# Substitutions in a nanobody against a bacterial VOC domain-containing protein

Target, a bacterial VOC domain-containing protein: MSLKFSPGKNIAIKVPNHEFEQTVAFYADILGLTRLSLQDVDAVDSVAFEFGDKNLWIDAVDNLSQAEVWLEIATNSIEEAANYLEQKGVSRRDKIEPLPSGLKGFWISSPTNIIHLIHEEPVSR

Starting nanobody (both chains numbered sequentially): QVQLVESGGGSVQAGGSLRLSCAASGNTSIIWVMGWFRQAPGKEREGVAALIVADGTTYYADSVKGRFTVSLDNAKNTVYLQMNSLKPEDTALYYCAAAYFVHPKLWYVAKNYDYWGQGTQVTVSA

Predicted starting complex, target first:
């Protein structure tokens, strides 16, 4: 099976704490996107919106000086993806955020330092 | 390819119990989450419960907490939904679903699940 990549389901906008409420208001009140209810008592740090076939997250992050966008990429083989990206000189960012328990994946930086989660799932082709 | 087959639905009086089963077959080794959804006539499909395969973590809709329990038998690749203290409001078509990844805080969002069963009817009479 040849190595493949496809877009994942989540896009995150990480924002400084002081920009969180105004950013949420922009998407919820000005743009009118549908807010998703989060299953967590600590939802004050995150909000999710419907965004076509994606989930759009707004996450407040300590010690961030400006907003960042984090993306998600699925691959059909996590081991082959890791080897391939290493061969191409792509930087790993594995300590930037914990992964959910049991998820096969890792974090990378693009050449412009955009964070991407790479995770394993079957990719149709 | 993953196939999901539900069973265990039926009719019961309020206060009764039912146990739903969902057998998974095919390429199940990388399924990260399995869940139960339900859809009542005229309503949108809603998340009921979910279980993370790797560590057994469970999630429940507020309307079923304390009454429903989701569990997994890894040897049989089968997830169960034990439904106790059933109410007429629980009447719905119940679906099993599976995904290779769903963000845990959005476990209830149906569009994020990759595979679905055909559903099993649960009817709770007053």
């Amino acid at each position: 099976m040849s190595l493949k990549f496809s877009p994942g389901k989540n896009i995150a906008i990480k924002v400084p704490n002081h920009e969180f409420e105004q950013t949420v208001a922009f998407y919820a009140d000005i743009l009118g996107l549908t807010r998703l209810s989060l299953q967590d008592v600590d939802a004050v740090d995150s909000v999710a919106f419907e965004f076509g076939d994606k989930n759009l997250w707004i996450d407040a992050v300590d010690n961030l000086s400006q907003a960042e966008v984090w993306l998600e990429i699925a691959t059909n083989s996590i081991e082959e993806a890791a080897n391939y990206l290493e061969q191409k000189g792509v930087s790993r960012r594995d300590k930037i955020e914990p992964l959910p328990s049991g998820l096969k994946g890792f974090w990378i930086s693009s050449p412009t330092n955009i964070i991407h989660l790479i995770h394993e799932e079957p990719v149709s082709r | 390819q993953v196939q999901l087959v539900e069973s265990g639905g039926g009719s019961v009086q309020a206060g009764g119990s039912l146990r739903l089963s969902c057998a998974a077959s095919g390429n199940t080794s990388i399924i990260w989450v399995m869940g139960w959804f339900r859809q009542a006539p005229g309503k949108e499909r809603e998340g009921v419960a979910a279980l993370i395969v790797a560590d057994g973590t469970t999630y429940y809709a507020d309307s079923v907490k304390g009454r429903f329990t989701v569990s997994l038998d890894n040897a049989k690749n089968t997830v169960y939904l034990q439904m106790n203290s059933l109410k007429p409001e629980d009447t719905a078509l119940y679906y099993c679903a599976a995904a290779y990844f769903v963000h845990p805080k959005l476990w209830y969002v149906a569009k994020n699940y990759d595979y679905w069963g055909q559903g099993t009817q649960v009817t709770v009479s007053a």

All structures and outcomes described here were predicted by a model, and none was measured.

## p.Tyr100Asn, p.Phe101His and p.Tyr108Leu

As far as binding went, p.Tyr100Asn, p.Phe101His and p.Tyr108Leu were together predicted to be detrimental. They replaced three large CDR3 aromatics with smaller residues. Neither this mutant nor the starting design could be placed reliably on the target, so contacts could not explain the decline.

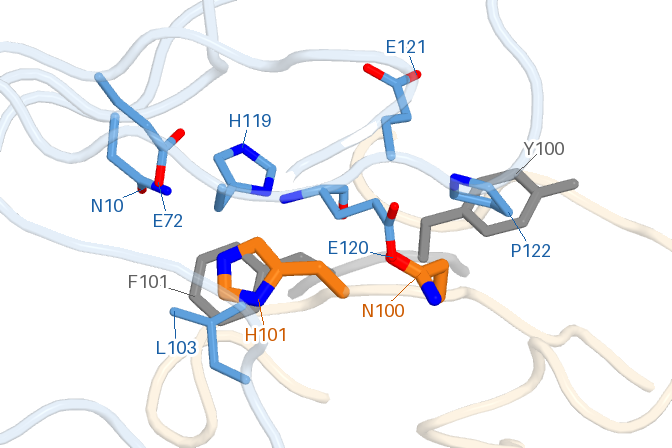
Substitutions p.Phe101His and p.Tyr100Asn, old side chains gray and new ones orange, with target residues including Glu72, His119 and Glu121 in blue. In every panel, a dashed line is a polar contact in that particular model; a bond that most other predictions lack is treated as absent in the text.

## p.Trp32Met, p.His103Met and p.Leu106Thr

When p.Trp32Met, p.His103Met and p.Leu106Thr were applied to the starting design, predicted binding went down. CDR1 and CDR3 each lost a ring, and a CDR3 leucine became smaller and polar. The pose remained uncertain, leaving the cause open.

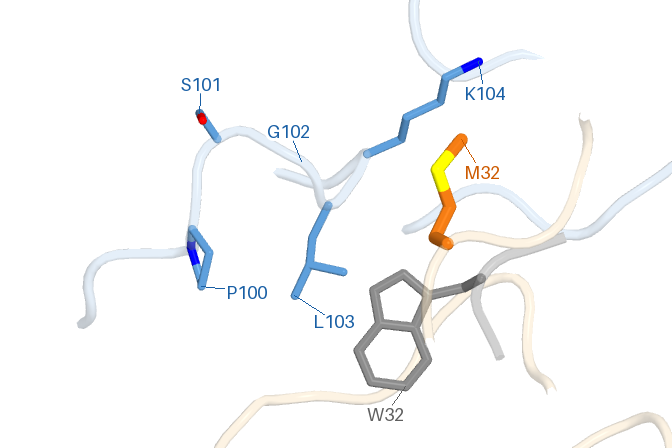
Substitution p.Trp32Met with target residues Pro100 to Lys104.

## p.Leu106Trp

The model said p.Leu106Trp weakened the interface relative to the starting design. The indole may have been too bulky for this CDR3 position, but there were no dependable contacts to support that reading.

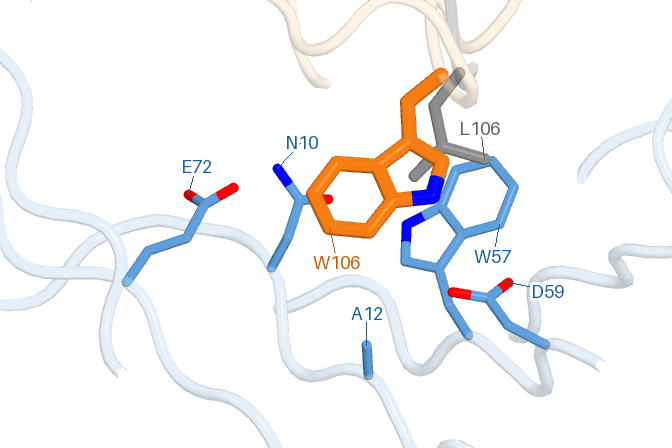
Substitution p.Leu106Trp near target Asn10, Trp57 and Glu72, with the old binder laid onto the new pose.

## p.Pro104Ile and p.Tyr113Met

For predicted binding, p.Pro104Ile with p.Tyr113Met was about neutral. Exchanging a rigid proline and an aromatic for aliphatic side chains in CDR3 did not settle the pose, and the starting design was retained.

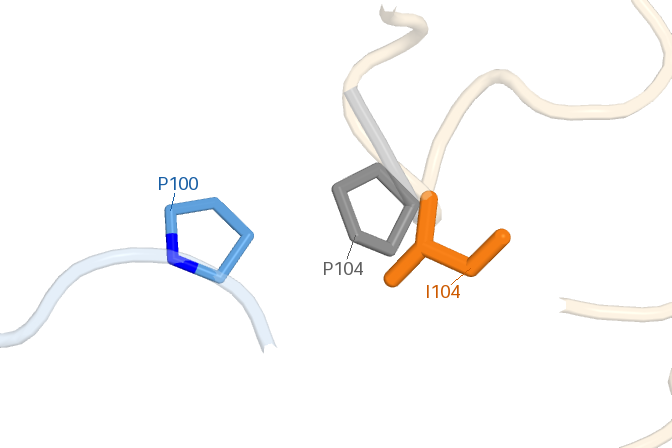
Substitution p.Pro104Ile with target Pro100.

## p.Asp114Asn

With p.Asp114Asn applied, predicted binding went up, making this the best design so far. A well-defined pose emerged, although Asn114 in CDR3 only grazed target Glu121. Removing a negative charge near that glutamate may have helped in this setting, but so light a contact explained little.

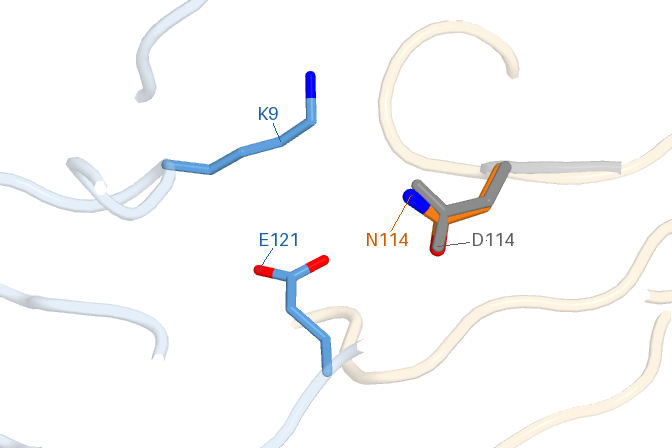
Substitution p.Asp114Asn with target Lys9 and Glu121.

## p.Ile52Tyr and p.Lys105Tyr

According to the model, adding p.Ile52Tyr and p.Lys105Tyr greatly weakened the interface. Ile52 in CDR2 had only brushed target Ser101, whereas Lys105 in CDR3 had lain against target Leu38 and Trp57 and shared a backbone hydrogen bond with Gln39. The mutant had no reliable pose, perhaps because one or both rings fitted poorly.

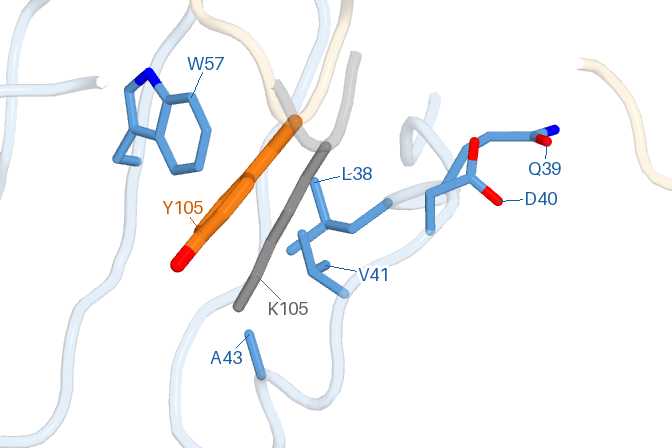
Substitution p.Lys105Tyr with target Leu38, Gln39 and Trp57.

## p.Trp32Phe, p.Lys111Tyr and p.Asn112Arg

In terms of computed binding, p.Trp32Phe, p.Lys111Tyr and p.Asn112Arg were highly detrimental. Binder Trp32 had rested on target Pro100 and hydrogen-bonded to the Ser101 backbone. In CDR3, Lys111 had bonded to the backbone of target Gly52, and Asn112 had skimmed target Lys9 and Asn55. The mutant could not be placed with confidence, and no single substitution could be blamed.

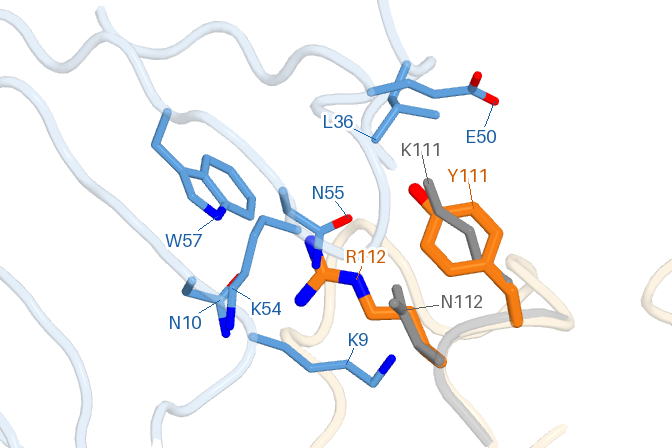
Substitutions p.Lys111Tyr and p.Asn112Arg, laid onto the earlier design's pose, near target Lys9, Glu50 and Asn55.

## p.Trp32Phe

The model said p.Trp32Phe alone left the interface about as strong. Phe32 kept the contact with target Pro100 and traded the Ser101 hydrogen bond for packing against Gly102 and Leu103. Elsewhere, binder Tyr108 engaged target Leu38, while binder Lys105 lost its Leu38 packing and Gln39 bond. This suggested that the preceding decline involved binder position 111, 112 or both. The p.Asp114Asn mutant remained the best design so far.

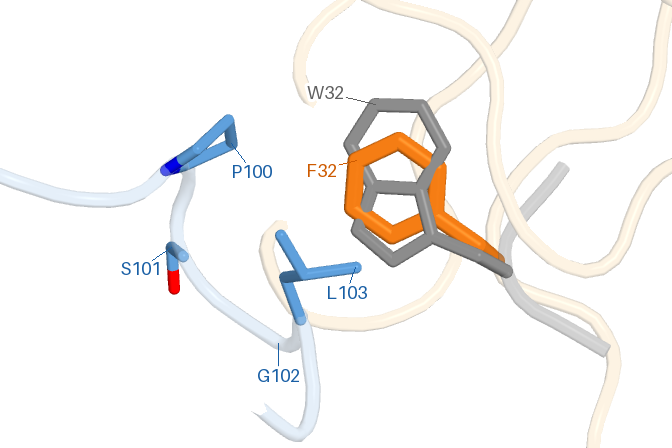
Substitution p.Trp32Phe with target residues Pro100 to Leu103.

## p.His103Val and p.Lys111Ser

As for binding, p.His103Val with p.Lys111Ser was predicted to be detrimental. Binder His103 had leaned on target Trp57, and Lys111 had reached the target's Gly52 backbone. The shorter replacements probably could not span those distances, though the mutant's pose was too uncertain to tell.

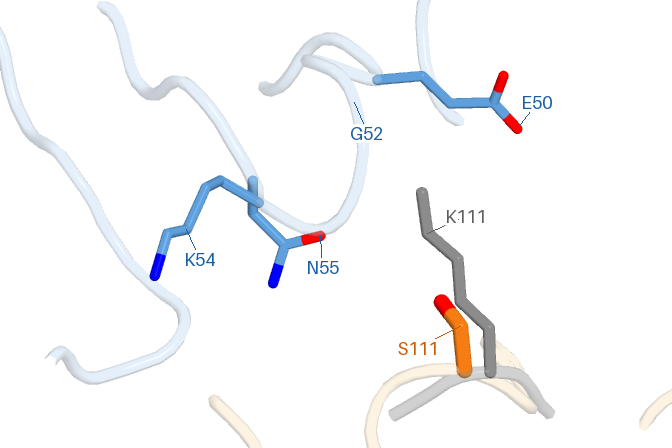
Substitution p.Lys111Ser with target Glu50, Gly52, Lys54 and Asn55.

## p.Trp32Tyr

When p.Trp32Tyr was applied, predicted binding went up sharply, and the substitution was carried forward. Tyr32 left target Pro100 but hydrogen-bonded to the Ser101 backbone and packed along Ser101, Gly102 and Leu103. Binder Ala54 also gained contact with target Gly102, and binder Phe101 with target Glu72.

Tryptophan had supplied the hydrogen bond, and phenylalanine the packing against Gly102 and Leu103. Tyrosine's hydroxyl-bearing ring supplied both, which plausibly explained its advantage on this target loop.

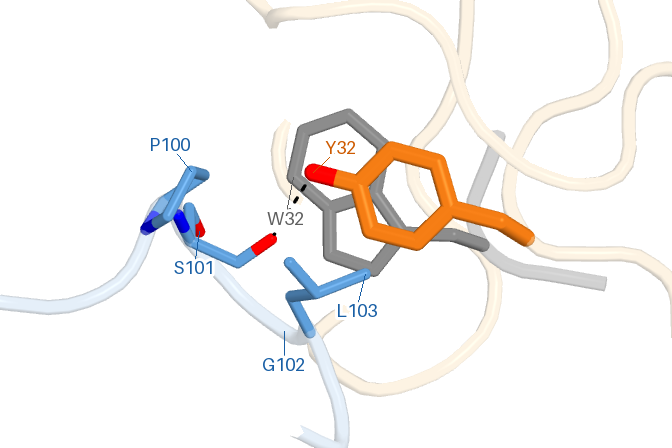
Substitution p.Trp32Tyr with target residues Pro100 to Leu103.

## p.Tyr100His and p.Pro104Ser

In the model, p.Tyr100His and p.Pro104Ser greatly weakened the interface. Binder His100 still met target Glu121 and Pro122, but Ser104 lost proline's contact with target Pro100, and binder Phe101 came away from target Glu72 and His119. The proline may have braced CDR3, although its role was not isolated.

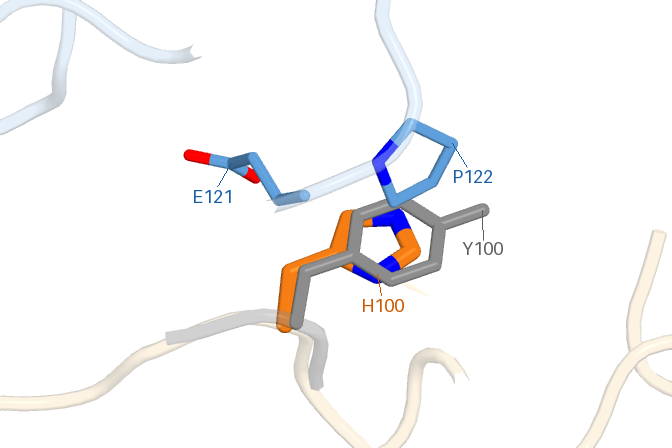
Substitution p.Tyr100His with target Glu121 and Pro122.

## p.Tyr108Gln and p.Asn114Asp

As far as predicted binding went, p.Tyr108Gln and p.Asn114Asp were beneficial, and both were kept. Gln108 gave up tyrosine's packing and backbone hydrogen bond at target Ser37, only brushing Ser37 and Leu38. Asn114 had by now no steady partner, whereas the restored Asp114 formed a salt bridge with target Lys9. Binder Ile30 and Val109 gained contacts with target Glu121 and Leu36, respectively.

The salt bridge may have contributed. Because removing this same aspartate had helped earlier, its value seemed to depend on the surrounding sequence.

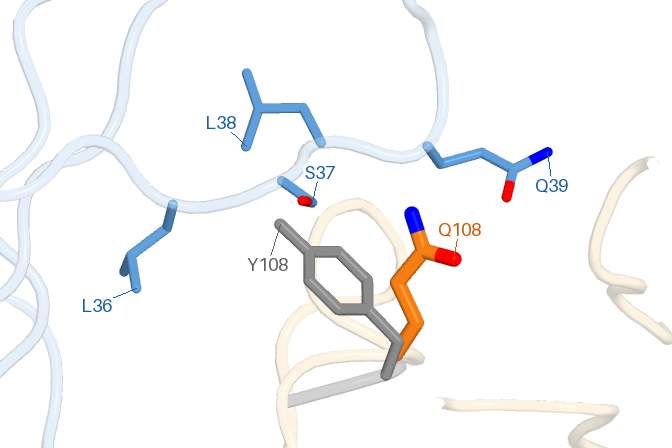
Substitution p.Tyr108Gln with target residues Leu36 to Gln39.

## p.Asp55Asn, p.Val109Asn and p.Lys111Arg

Once p.Asp55Asn, p.Val109Asn and p.Lys111Arg were added, predicted binding rose, and this became the best design so far. Binder Asn55 preserved the CDR2 hydrogen bond to target Ser101. Asn109 stayed against target Leu36 and added a bond to the Ser37 backbone. Arg111 kept lysine's contacts with target Glu50 and Gly52, adding hydrogen bonds to the target's Lys54 backbone and Asn55.

An amide offers hydrogen-bonding groups that valine's side chain lacks, and a guanidinium can reach several acceptors. The extra bonds probably helped, but the credit could not be divided.

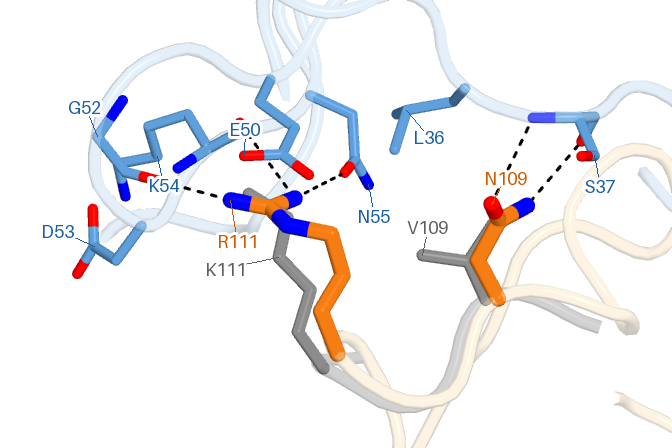
Substitutions p.Lys111Arg and p.Val109Asn with target Leu36, Ser37, Glu50 and Gly52 to Asn55.

## p.Leu106Tyr

The model said p.Leu106Tyr severely weakened the interface. Binder Leu106 had nestled among target Leu36, Leu38, Asn55 and Trp57, and with tyrosine the pose became unreliable. Since tryptophan had also fared poorly here, this largely hydrophobic patch appeared to suit a compact aliphatic side chain better than a large ring.

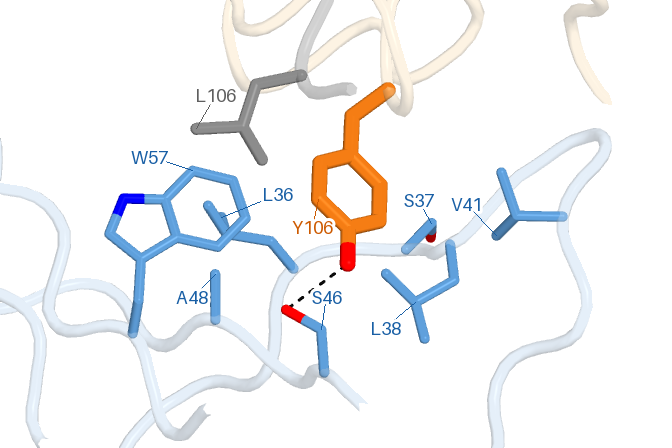
Substitution p.Leu106Tyr with target Leu36, Leu38 and Trp57.

## p.Phe101Ser

For binding, p.Phe101Ser was computed to be detrimental. Binder Phe101 had spanned target Glu72, Pro100, Leu103 and His119, while serine met only Glu121. In CDR2, Ile52 gained contact with target Ser101, but Ala54 left target Gly102. A small polar residue apparently could not replace the ring's broad packing.

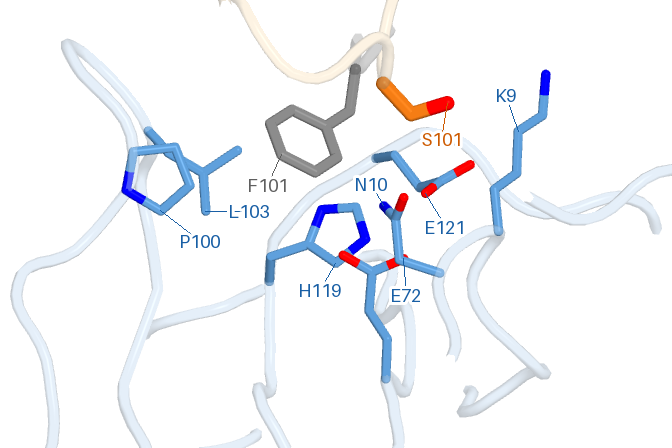
Substitution p.Phe101Ser with target Glu72, Pro100, Leu103, His119 and Glu121.

## p.Tyr32Gly, p.Asn55Tyr and p.Trp107Ser

With p.Tyr32Gly, p.Asn55Tyr and p.Trp107Ser applied, predicted binding fell steeply. Gly32 made no lasting contact, Tyr55 lost the hydrogen bond to target Ser101, and Ser107 merely grazed target Gln39, which tryptophan had both covered and hydrogen-bonded. Binder Phe101 also left target Glu72 and His119. New contacts, including binder Tyr59 with target Val41, evidently did not compensate.

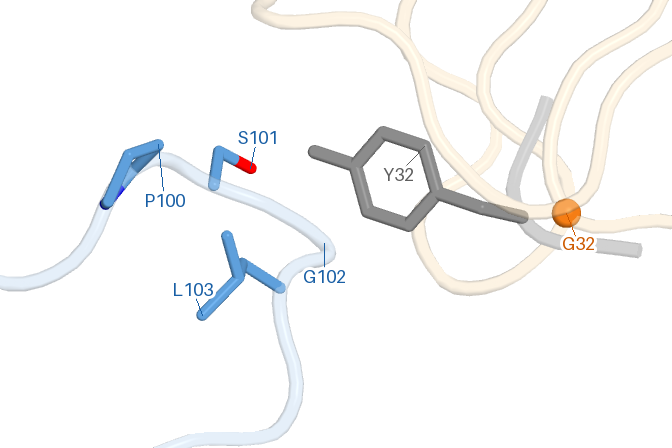
Substitution p.Tyr32Gly with target residues Pro100 to Leu103.

## The final design and what the predictions favored

The best design overall carried p.Trp32Tyr, p.Asp55Asn, p.Tyr108Gln, p.Val109Asn and p.Lys111Arg. It had a confidently modelled interface and was predicted to bind far better than the starting design.

Final nanobody: QVQLVESGGGSVQAGGSLRLSCAASGNTSIIYVMGWFRQAPGKEREGVAALIVANGTTYYADSVKGRFTVSLDNAKNTVYLQMNSLKPEDTALYYCAAAYFVHPKLWQNARNYDYWGQGTQVTVSA

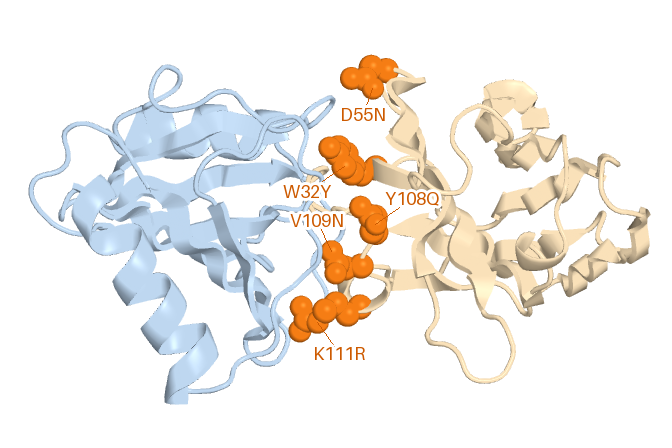
The final complex, target pale blue and binder pale orange, with side chains that differ from the start as orange spheres.

The predictions most clearly favored tyrosine at binder position 32, combining packing and hydrogen bonding on the target's Ser101 to Leu103 loop. In CDR3 they favored an aromatic Phe101 against target Glu72 and His119, and a compact, hydrophobic Leu106 beside target Leu36, Leu38 and Trp57.

Support for other positions came from combined substitutions and was less certain. It favored keeping binder Pro104 against target Pro100, and Lys105 and Trp107 at target Gln39. It also favored hydrogen-bonding side chains at binder positions 55, 109 and 111, and Asp114 where it could reach target Lys9. The predictions argued against large rings at position 106, small replacements for the aromatics at 101 and probably 32, and, more tentatively, giving up the long basic side chain at 111.